A lone tryptophan in a surface loop is the boldest landmark of this site on virginiamycin B lyase. Around it lie two glutamates, two histidines and, further along, a patch rich in aromatic rings. A minibinder of 78 residues has to satisfy all of these at once: the negative charges, the greasy rings and the polar groups between them.

Target sequence: MNEINESYDTDSVREFTVSDADAGPYALAEGPDGALWFTLVHRGAVARRDPDDGRVTVHPVGDGPTVIAPGPDGALWFTEYRAHRIGRITPEGHYASFAPLTPEGGPFGITAGPDGAMWFTLSSADRVGRVTMDGEVTEHPAPGAFPSALTAGPDGALWCTLNQGNAIGRLTPDGHGTAYPLPTPGAAPVGIAAGPDGALWFTEIGAGRIGRITVTGDLTEYPLSDPAARPHAVTAGPNGALWFTEWGSGRVGRITVDGRVTSYPLSRTDCEPHGIAVHDGALWCALETGSLARIQVPA
Starting binder: MSENWRLLETVERRGRVYRIYYDPENRDGSRPPGFAVEEEGRVVLYYVDGKFRLEVPVVMSHLLFLMLIVRELDRRLR

Computed backbone of the complex, before any changes:
Amino acid sequence: MNEINESYDTDSVREFTVSDADAGPYALAEGPDGALWFTLVHRGAVARRDPDDGRVTVHPVGDGPTVIAPGPDGALWFTEYRAHRIGRITPEGHYASFAPLTPEGGPFGITAGPDGAMWFTLSSADRVGRVTMDGEVTEHPAPGAFPSALTAGPDGALWCTLNQGNAIGRLTPDGHGTAYPLPTPGAAPVGIAAGPDGALWFTEIGAGRIGRITVTGDLTEYPLSDPAARPHAVTAGPNGALWFTEWGSGRVGRITVDGRVTSYPLSRTDCEPHGIAVHDGALWCALETGSLARIQVPA
Amino acid sequence: MSENWRLLETVERRGRVYRIYYDPENRDGSRPPGFAVEEEGRVVLYYVDGKFRLEVPVVMSHLLFLMLIVRELDRRLR
């Protein structure tokens, strides 16, 4: 009898080795070429997984590539945390990089903004930056300490987590910032995404919770069953739920907009899942141990 | 690491070894206690007076984890 085939979660999860164990797949996004692009945070590289045959092509970039997102120019944009730069790579492999105005600011999060530019956080400098498709950089103070992930909200503003400020930040494109303190001490928020309900959903890595904030600032927090789950990244899934990685427990979670949580084990509790994205009708997450995991979305 | 820093905890993560030191030296109340995190003989971050100061960039997953550990250790020592 094959005991490993009897788990509900084995029907839902498949893992694909994409690198050696030291390279550190960290974040991922579907590119405009239909491929899955991911960062290798420990190797100074981004990689492309071919959608047809799964072949992985590795592209050297700046040190510490962390979060990656598609841009309106048809390229992939990513933060180079250790190099302190913003990287850009075309689907054909043409790499360029851009310096923020603040040196050594530790770029971490990056997203396409509502204004056709890429927006990024400088976590170590407490700033939010903006780079146009032509490479012009501007910066604003973040509305709190250690801005981490950011996303465009349905209200036309940028929303970010303030990991050390223990708050959610809102920044208008012209730089007006507001902070919404979290009620849980030590929440230490990291991931944030717009949900299908018009709210922003975020992870509280320090407290083992998923949070939700409306565009008017109304906060709700949902505890996970494991307070050491350490939820990291979050994204909206195709069926109206939010999906998130549990870096501390080696799981992927799903939360409905009314707060019902389901959790799926990955192959190992120490596989360290980080980024998560929709690709090919499924959820994919990066495992720092050298794999990507594909989670089948329930119908 | 100086003679005033005491090793509290060693953390291994993805083949990197981080040593967390604590300086309890506040004999006259003139300065707050502090933490230093070291990798391969170099301090990568300090936590002093409730603030982190990043010295050598570490990859973000490790940084987030180290900051959580240091805050928890600080809470325990209060």

The tryptophan is the target's W247, the glutamates are E272 and E288, and the aromatic patch includes Y81, F108 and F146. In the starting model, the binder covers them mostly with its second helix (residues from M60 to R71). The binder's R13, on strand 1, forms a salt bridge with E272, while its F65 rests against W247 and its M60 against the aromatic patch. A loop, P57 to V59, reaches the target's R82, V41 and H42.

The structures and the binding outcomes here are all computed estimates drawn from predicted interfaces; nothing has been measured in a laboratory.

Each round tests one or more mutations on the best design so far, called the baseline. Before reading each outcome, try to guess it from the residue's surroundings.

## Round 1: M67→I

M67 sits on helix 2 of the binder, and here it becomes isoleucine. The mutation is predicted to be very damaging, so the baseline is unchanged.

In the baseline, M67 lies against the target's F146 and Q164. With I67, the model settles on no reliable binding pose, so there are no new contacts to compare. Isoleucine is shorter and bulkier near the backbone than methionine, so it may fill this spot poorly. As the only change, it carries the whole predicted loss.

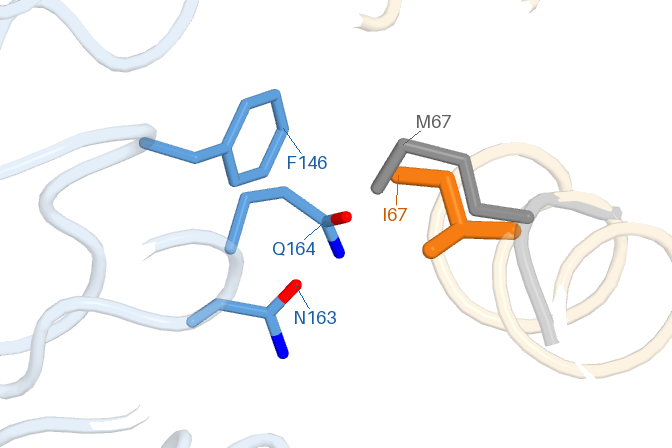
The M67→I mutation with target residues F146, N163 and Q164; the old side chain is gray, the new one orange and the target's residues blue. Each close-up shows one of several predicted models, with close polar atoms joined by dashes; the text counts only contacts that most of the models share.

## Round 2: R14→L, F52→Y, L63→F, L68→M

This round changes a loop residue (R14), a strand 5 residue (F52) and two helix 2 residues (L63 and L68). Together they rank far worse than the baseline, which stays in place.

R14 had used its side chain to hydrogen-bond the backbone of the target's A21, and it also lay against E272, E288 and T289. F52 covered Q164, L63 touched F146, and L68 sat by I205 and R230. The new version gives no dependable pose. Leucine at 14 removes a positive charge beside two glutamates, a plausible part of the problem, but the four mutations cannot be separated.

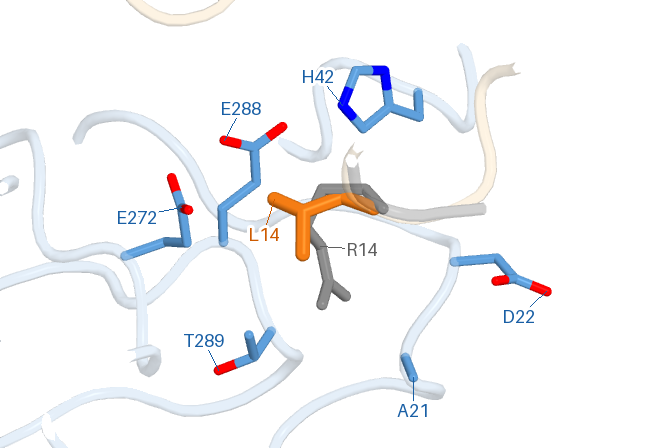
The R14→L mutation with target residues A21, D22, H42, E272, E288 and T289.

## Round 3: R14→K, V58→P, M60→F, H62→T

Here the loop residues R14 and V58 change along with M60 and H62 on helix 2. The combination ranks better, and all four mutations enter the baseline.

K14 gives up the hydrogen bond to A21's backbone but gains a salt bridge with E272, and it still lies against E288. F60 keeps Y81, F108 and F146 and adds T66. P58, like V58, only grazes Y81 and R82; T62 trades a slight touch on E288 for one on H42. Nearby, R13 now also pairs with E288, though it leaves W247. An aromatic ring among aromatic neighbors and a lysine facing glutamates both look reasonable, but the gain belongs to the set.

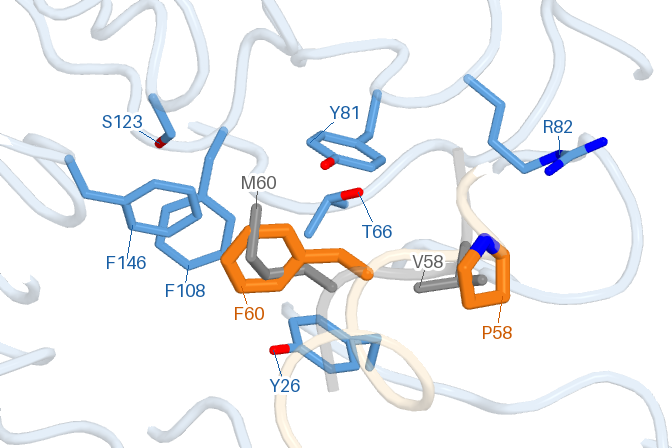
The M60→F and V58→P mutations with target residues Y26, T66, Y81, R82, F108, S123 and F146.

## Round 4: V59→M, F60→Q

V59, in the loop, becomes methionine, and its neighbor F60, on helix 2, becomes glutamine. The pair is predicted to bind more weakly, and the baseline holds.

V59 had touched V41, H42 and R82; M59 keeps only H42. Q60 still meets T66, Y81 and F108 and picks up Y26, but it loses F146. Glutamine's polar end is probably a poor match for a patch this aromatic, although M59 may share the blame.

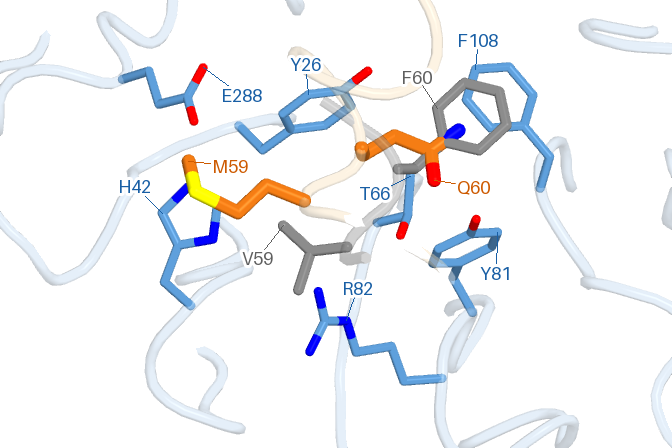
The F60→Q and V59→M mutations with target residues Y26, H42, T66, Y81, R82, F108 and E288.

## Round 5: P58→V

This mutation returns loop position 58 to the valine of the starting design. On its own it ranks worse, so P58 stays.

Both side chains merely brush Y81 and R82. Elsewhere, L63 swaps Y81 for F146, and L64 loses I205. These small shifts do not really explain the result. What the round does isolate is a preference for proline over valine here.

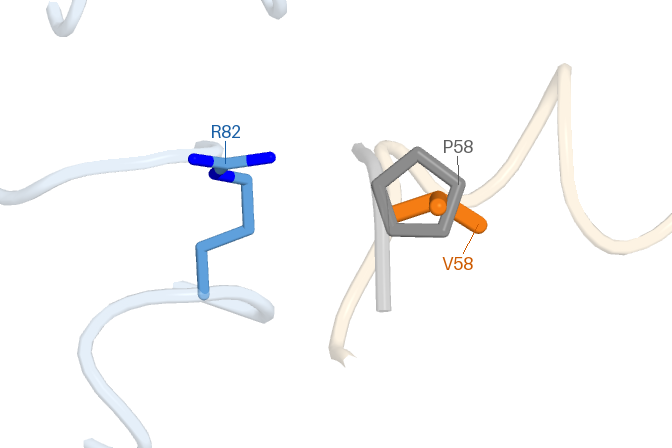
The P58→V mutation with target residue R82.

## Round 6: R13→Q, L54→E, F60→W, F65→L

Two strand residues, R13 and L54, change along with F60 and F65 on helix 2. The set is predicted to bind more weakly, and none of it is kept.

R13 had formed salt bridges with both E272 and E288; Q13 has neither and leans on W247 instead. E54 gains hydrogen bonds to Y81 and S124. W60 spreads over Y26, S123 and S148 but loses T66, while L65 still covers W247. The neutral glutamine cannot replace arginine's charge pairing, which is one likely cost among several possible ones.

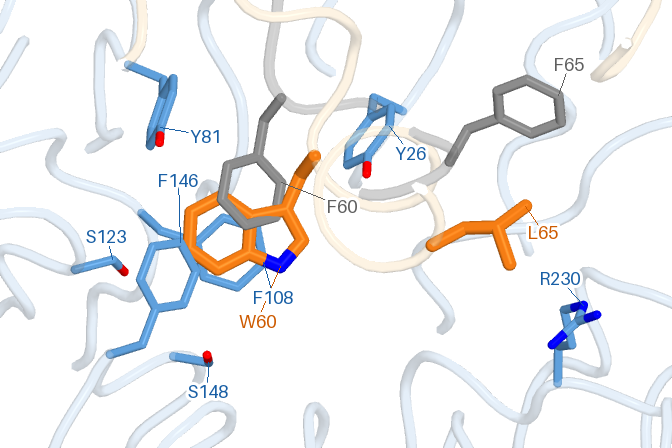
The F60→W and F65→L mutations with target residues Y26, Y81, F108, S123, F146, S148 and R230.

## Round 7: R13→F, F60→I, S61→P, R71→K

R13 on strand 1 changes together with three helix 2 residues: F60, S61 and R71. The result ranks far worse, and the baseline carries on.

S61 had hydrogen-bonded E288 and touched Y26, F60 had filled the aromatic patch, and R71 had grazed N163, Q164 and A188. No trustworthy pose emerges for the variant. Phenylalanine at 13 cannot pair with the two glutamates, which may contribute, but the round does not single out a culprit.

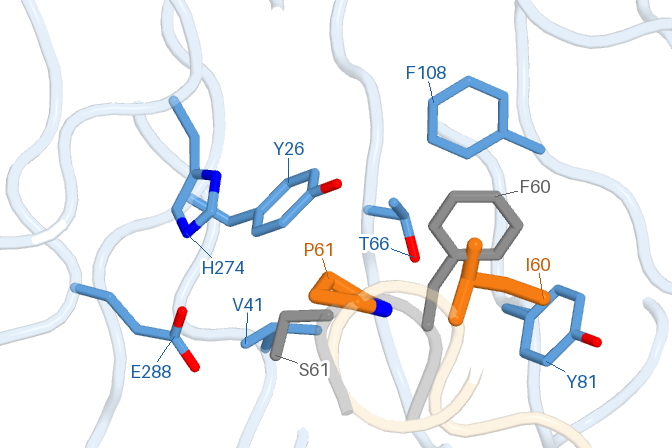
The S61→P and F60→I mutations, with the variant laid onto the earlier design's pose, and target residues Y26, V41, T66, Y81, F108, H274 and E288.

## Round 8: S61→R, F65→Q

Both mutations fall on helix 2. Together they are predicted to be highly damaging, and the baseline does not move.

R61 finds a new salt bridge with E272, but S61's contacts with Y26 and E288 are gone. Q65 has no lasting contact with the target, whereas F65 had covered W247. The binder also adopts a different pose, so the change is wider than two side chains. Swapping an aromatic ring for a polar chain beside a tryptophan is a plausible weakness.

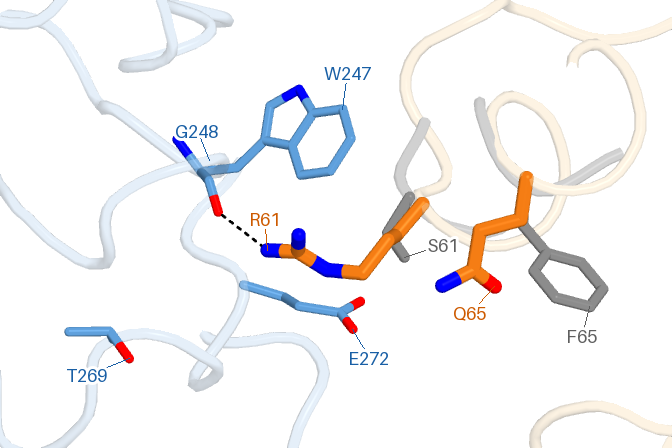
The S61→R and F65→Q mutations, with the old binder laid onto the new pose, and target residues W247, G248, T269 and E272.

## Round 9: V59→P, F60→M, F65→L, L68→Y

One loop residue (V59) and three helix 2 residues change. The combination ranks far worse and is set aside.

P59 retains H42 but loses V41 and R82. M60 meets Y26, Y81 and F108, without T66 or F146. L65 still sits on W247, while Y68 loses the contacts L68 had with I205 and W247. Tyrosine is larger and more polar than leucine and may fit badly there, though any of the four could matter.

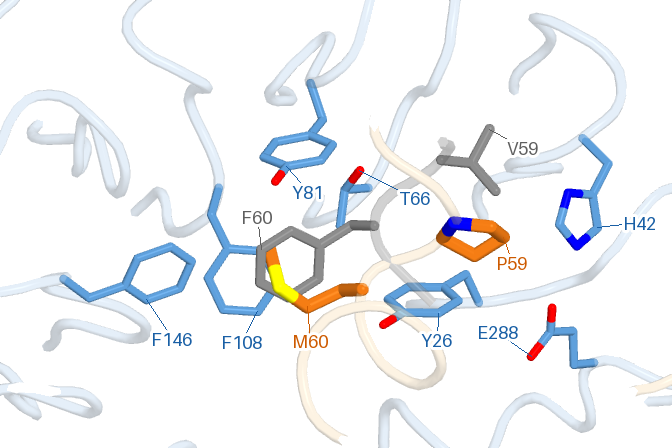
The F60→M and V59→P mutations with target residues Y26, H42, T66, Y81, F108, F146 and E288.

## Round 10: R13→Q, F52→T, P57→L, L63→I

The changes span strand 1 (R13), strand 5 (F52), the loop (P57) and helix 2 (L63). As a group they are predicted to bind much more weakly, and the baseline remains.

The residues being replaced had paired with E272 and E288 (R13), covered Q164 (F52), hydrogen-bonded R82 through the backbone (P57) and touched Y81 (L63). The model offers no convincing pose for their replacements. Threonine is much smaller than phenylalanine and would cover less of Q164, one possible factor among four.

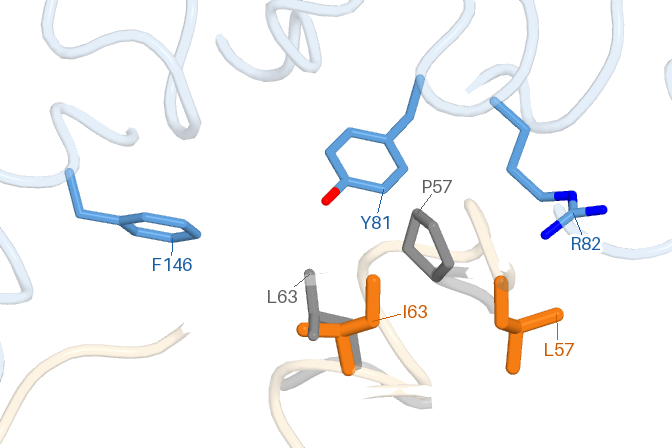
The P57→L and L63→I mutations, with the variant laid onto the earlier design's pose, and target residues Y81, R82 and F146.

## Round 11: F60→M, L63→V

Two helix 2 residues change, with position 60 returning to its original methionine. The pair ranks better and joins the baseline.

M60 reaches the same four residues as F60: T66, Y81, F108 and F146. V63 still meets Y81, and L64 loses I205. The contacts therefore do not account for the gain, and the two mutations cannot be credited separately.

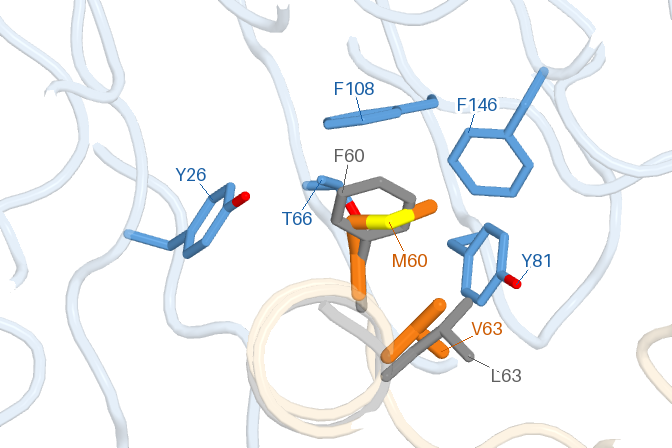
The F60→M and L63→V mutations with target residues Y26, T66, Y81, F108 and F146.

## Round 12: F52→E, L54→F, P58→E, S61→D

Strand 5 changes at F52 and L54, the loop at P58 and helix 2 at S61. The set is predicted to be severely damaging, so nothing is adopted.

F52 had covered Q164, L54 and P58 had made only light contacts, and S61 had hydrogen-bonded E288. The variant yields no firm pose. An aspartate at 61 would place a negative charge near the negative E288, a likely source of repulsion, but again four changes are tangled together.

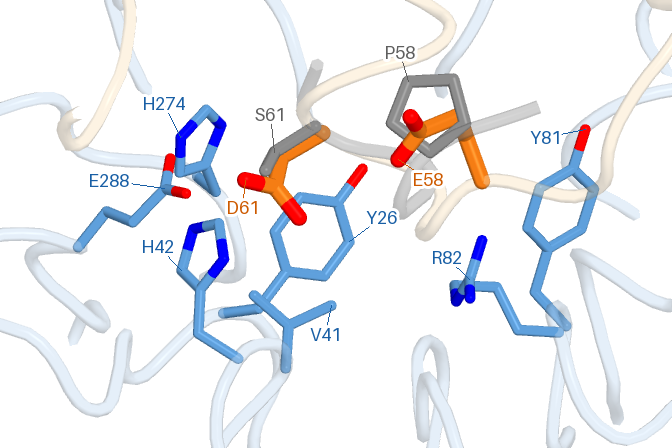
The S61→D and P58→E mutations, with the variant laid onto the earlier design's pose, and target residues Y26, V41, H42, Y81, R82, H274 and E288.

## Round 13: R13→L, K14→Q, V59→P, S61→P

Both basic residues near the glutamates change, along with V59 in the loop and S61 on helix 2. This version ranks far worse than the baseline, which is retained.

The pose shifts. L13 makes no stable contact, and Q14 moves to W247, including a hydrogen bond to its backbone. P59 now meets Y81, F108 and F146, and its own backbone hydrogen-bonds Y26. P61 lands among I205, H232, W247 and H274, while M60 loses T66 and Y81. The new contacts are numerous, yet removing two positive charges opposite E272 and E288 probably hurts.

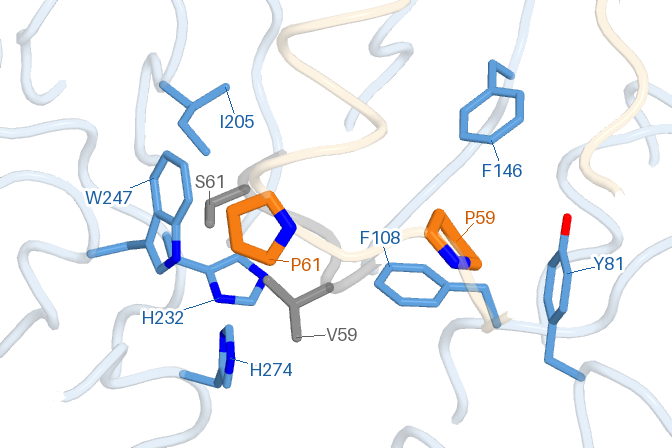
The S61→P and V59→P mutations, with the old binder laid onto the new pose, and target residues Y81, F108, F146, I205, H232, W247 and H274.

## Round 14: L54→M

L54 sits on strand 5, and this round changes it alone. Methionine is predicted to be advantageous here and becomes part of the baseline.

L54 only skimmed Y81, S124 and F146; M54 settles firmly against S124 and F146. M67 also gains contact with Q164. Methionine's longer side chain may simply reach the surface better, and with no other mutation present, the predicted gain is its own.

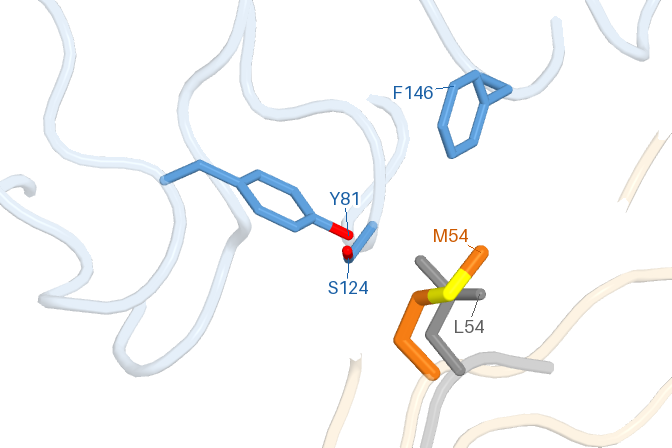
The L54→M mutation with target residues Y81, S124 and F146.

## Round 15: P58→Q, V59→I

Two neighboring loop residues change. The pair is predicted to be tolerated, ranking about level with the baseline, and it is not carried forward.

Q58 brushes Y81 and R82 just as P58 did. I59 keeps V41 and exchanges R82 for H42, while P57 picks up R82 and M60 picks up Y26. Valine and isoleucine are similar greasy side chains, which fits the near-even result.

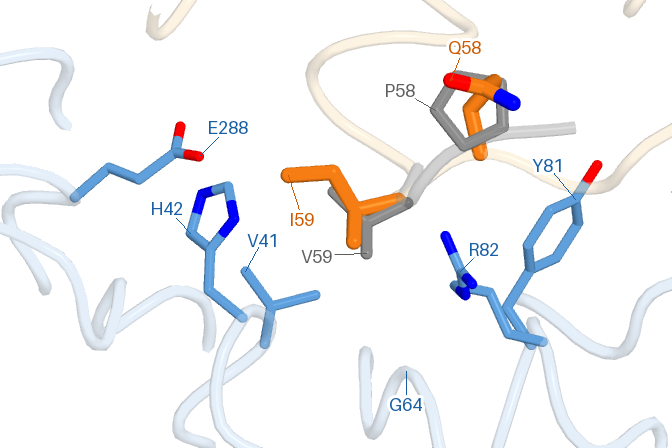
The V59→I and P58→Q mutations with target residues V41, H42, G64, Y81, R82 and E288.

## The resulting design

The best design is the baseline set in round 14. It is predicted to bind far more tightly than the starting binder, from which it differs at K14, M54, P58, T62 and V63.

Final binder: MSENWRLLETVERKGRVYRIYYDPENRDGSRPPGFAVEEEGRVVLYYVDGKFRMEVPPVMSTVLFLMLIVRELDRRLR

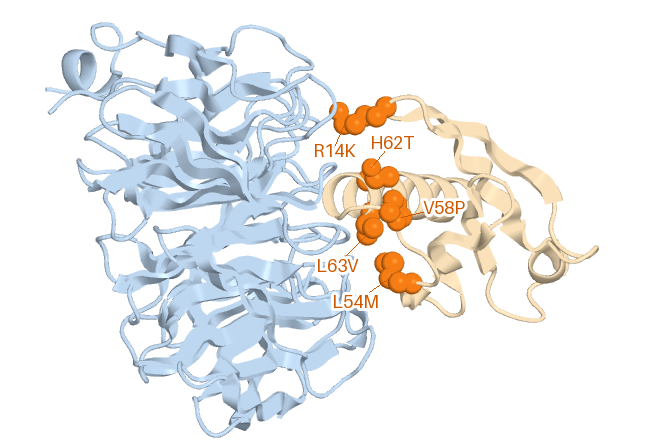
The whole final complex, with the target pale blue, the binder pale orange and the side chains that differ from the start shown as orange spheres.

## What this target wants from a binder

The predictions favor positive charge opposite E272 and E288. R13 pairs with both, and K14 pairs with E272; every set that replaced R13 with a neutral residue ranked worse, though never in isolation. S61 complements them with a hydrogen bond to E288, and the sets that put arginine, proline or aspartate there all failed.

The aromatic patch of Y81, F108 and F146 favors greasy, flexible side chains. M67 is clearly preferred to isoleucine and M54 to leucine, both from single-mutation tests. At position 60, methionine and phenylalanine each appear in improved designs, while glutamine, tryptophan and isoleucine appear only in losing sets. Near W247, F65 is the safest choice: leucine keeps the contact and glutamine loses it, but both came in losing combinations.

In the loop, proline at 58 outranks valine when tested alone, for reasons the contacts leave unclear, and a small greasy residue suits position 59. On the edge near Q164, F52 has no successful substitute so far.

The predictions therefore advise against removing the basic residues, adding negative charge near E288 or placing polar groups against the aromatic patch. They also show that a new contact, even a salt bridge, does not guarantee a better rank if the rest of the pose is disturbed.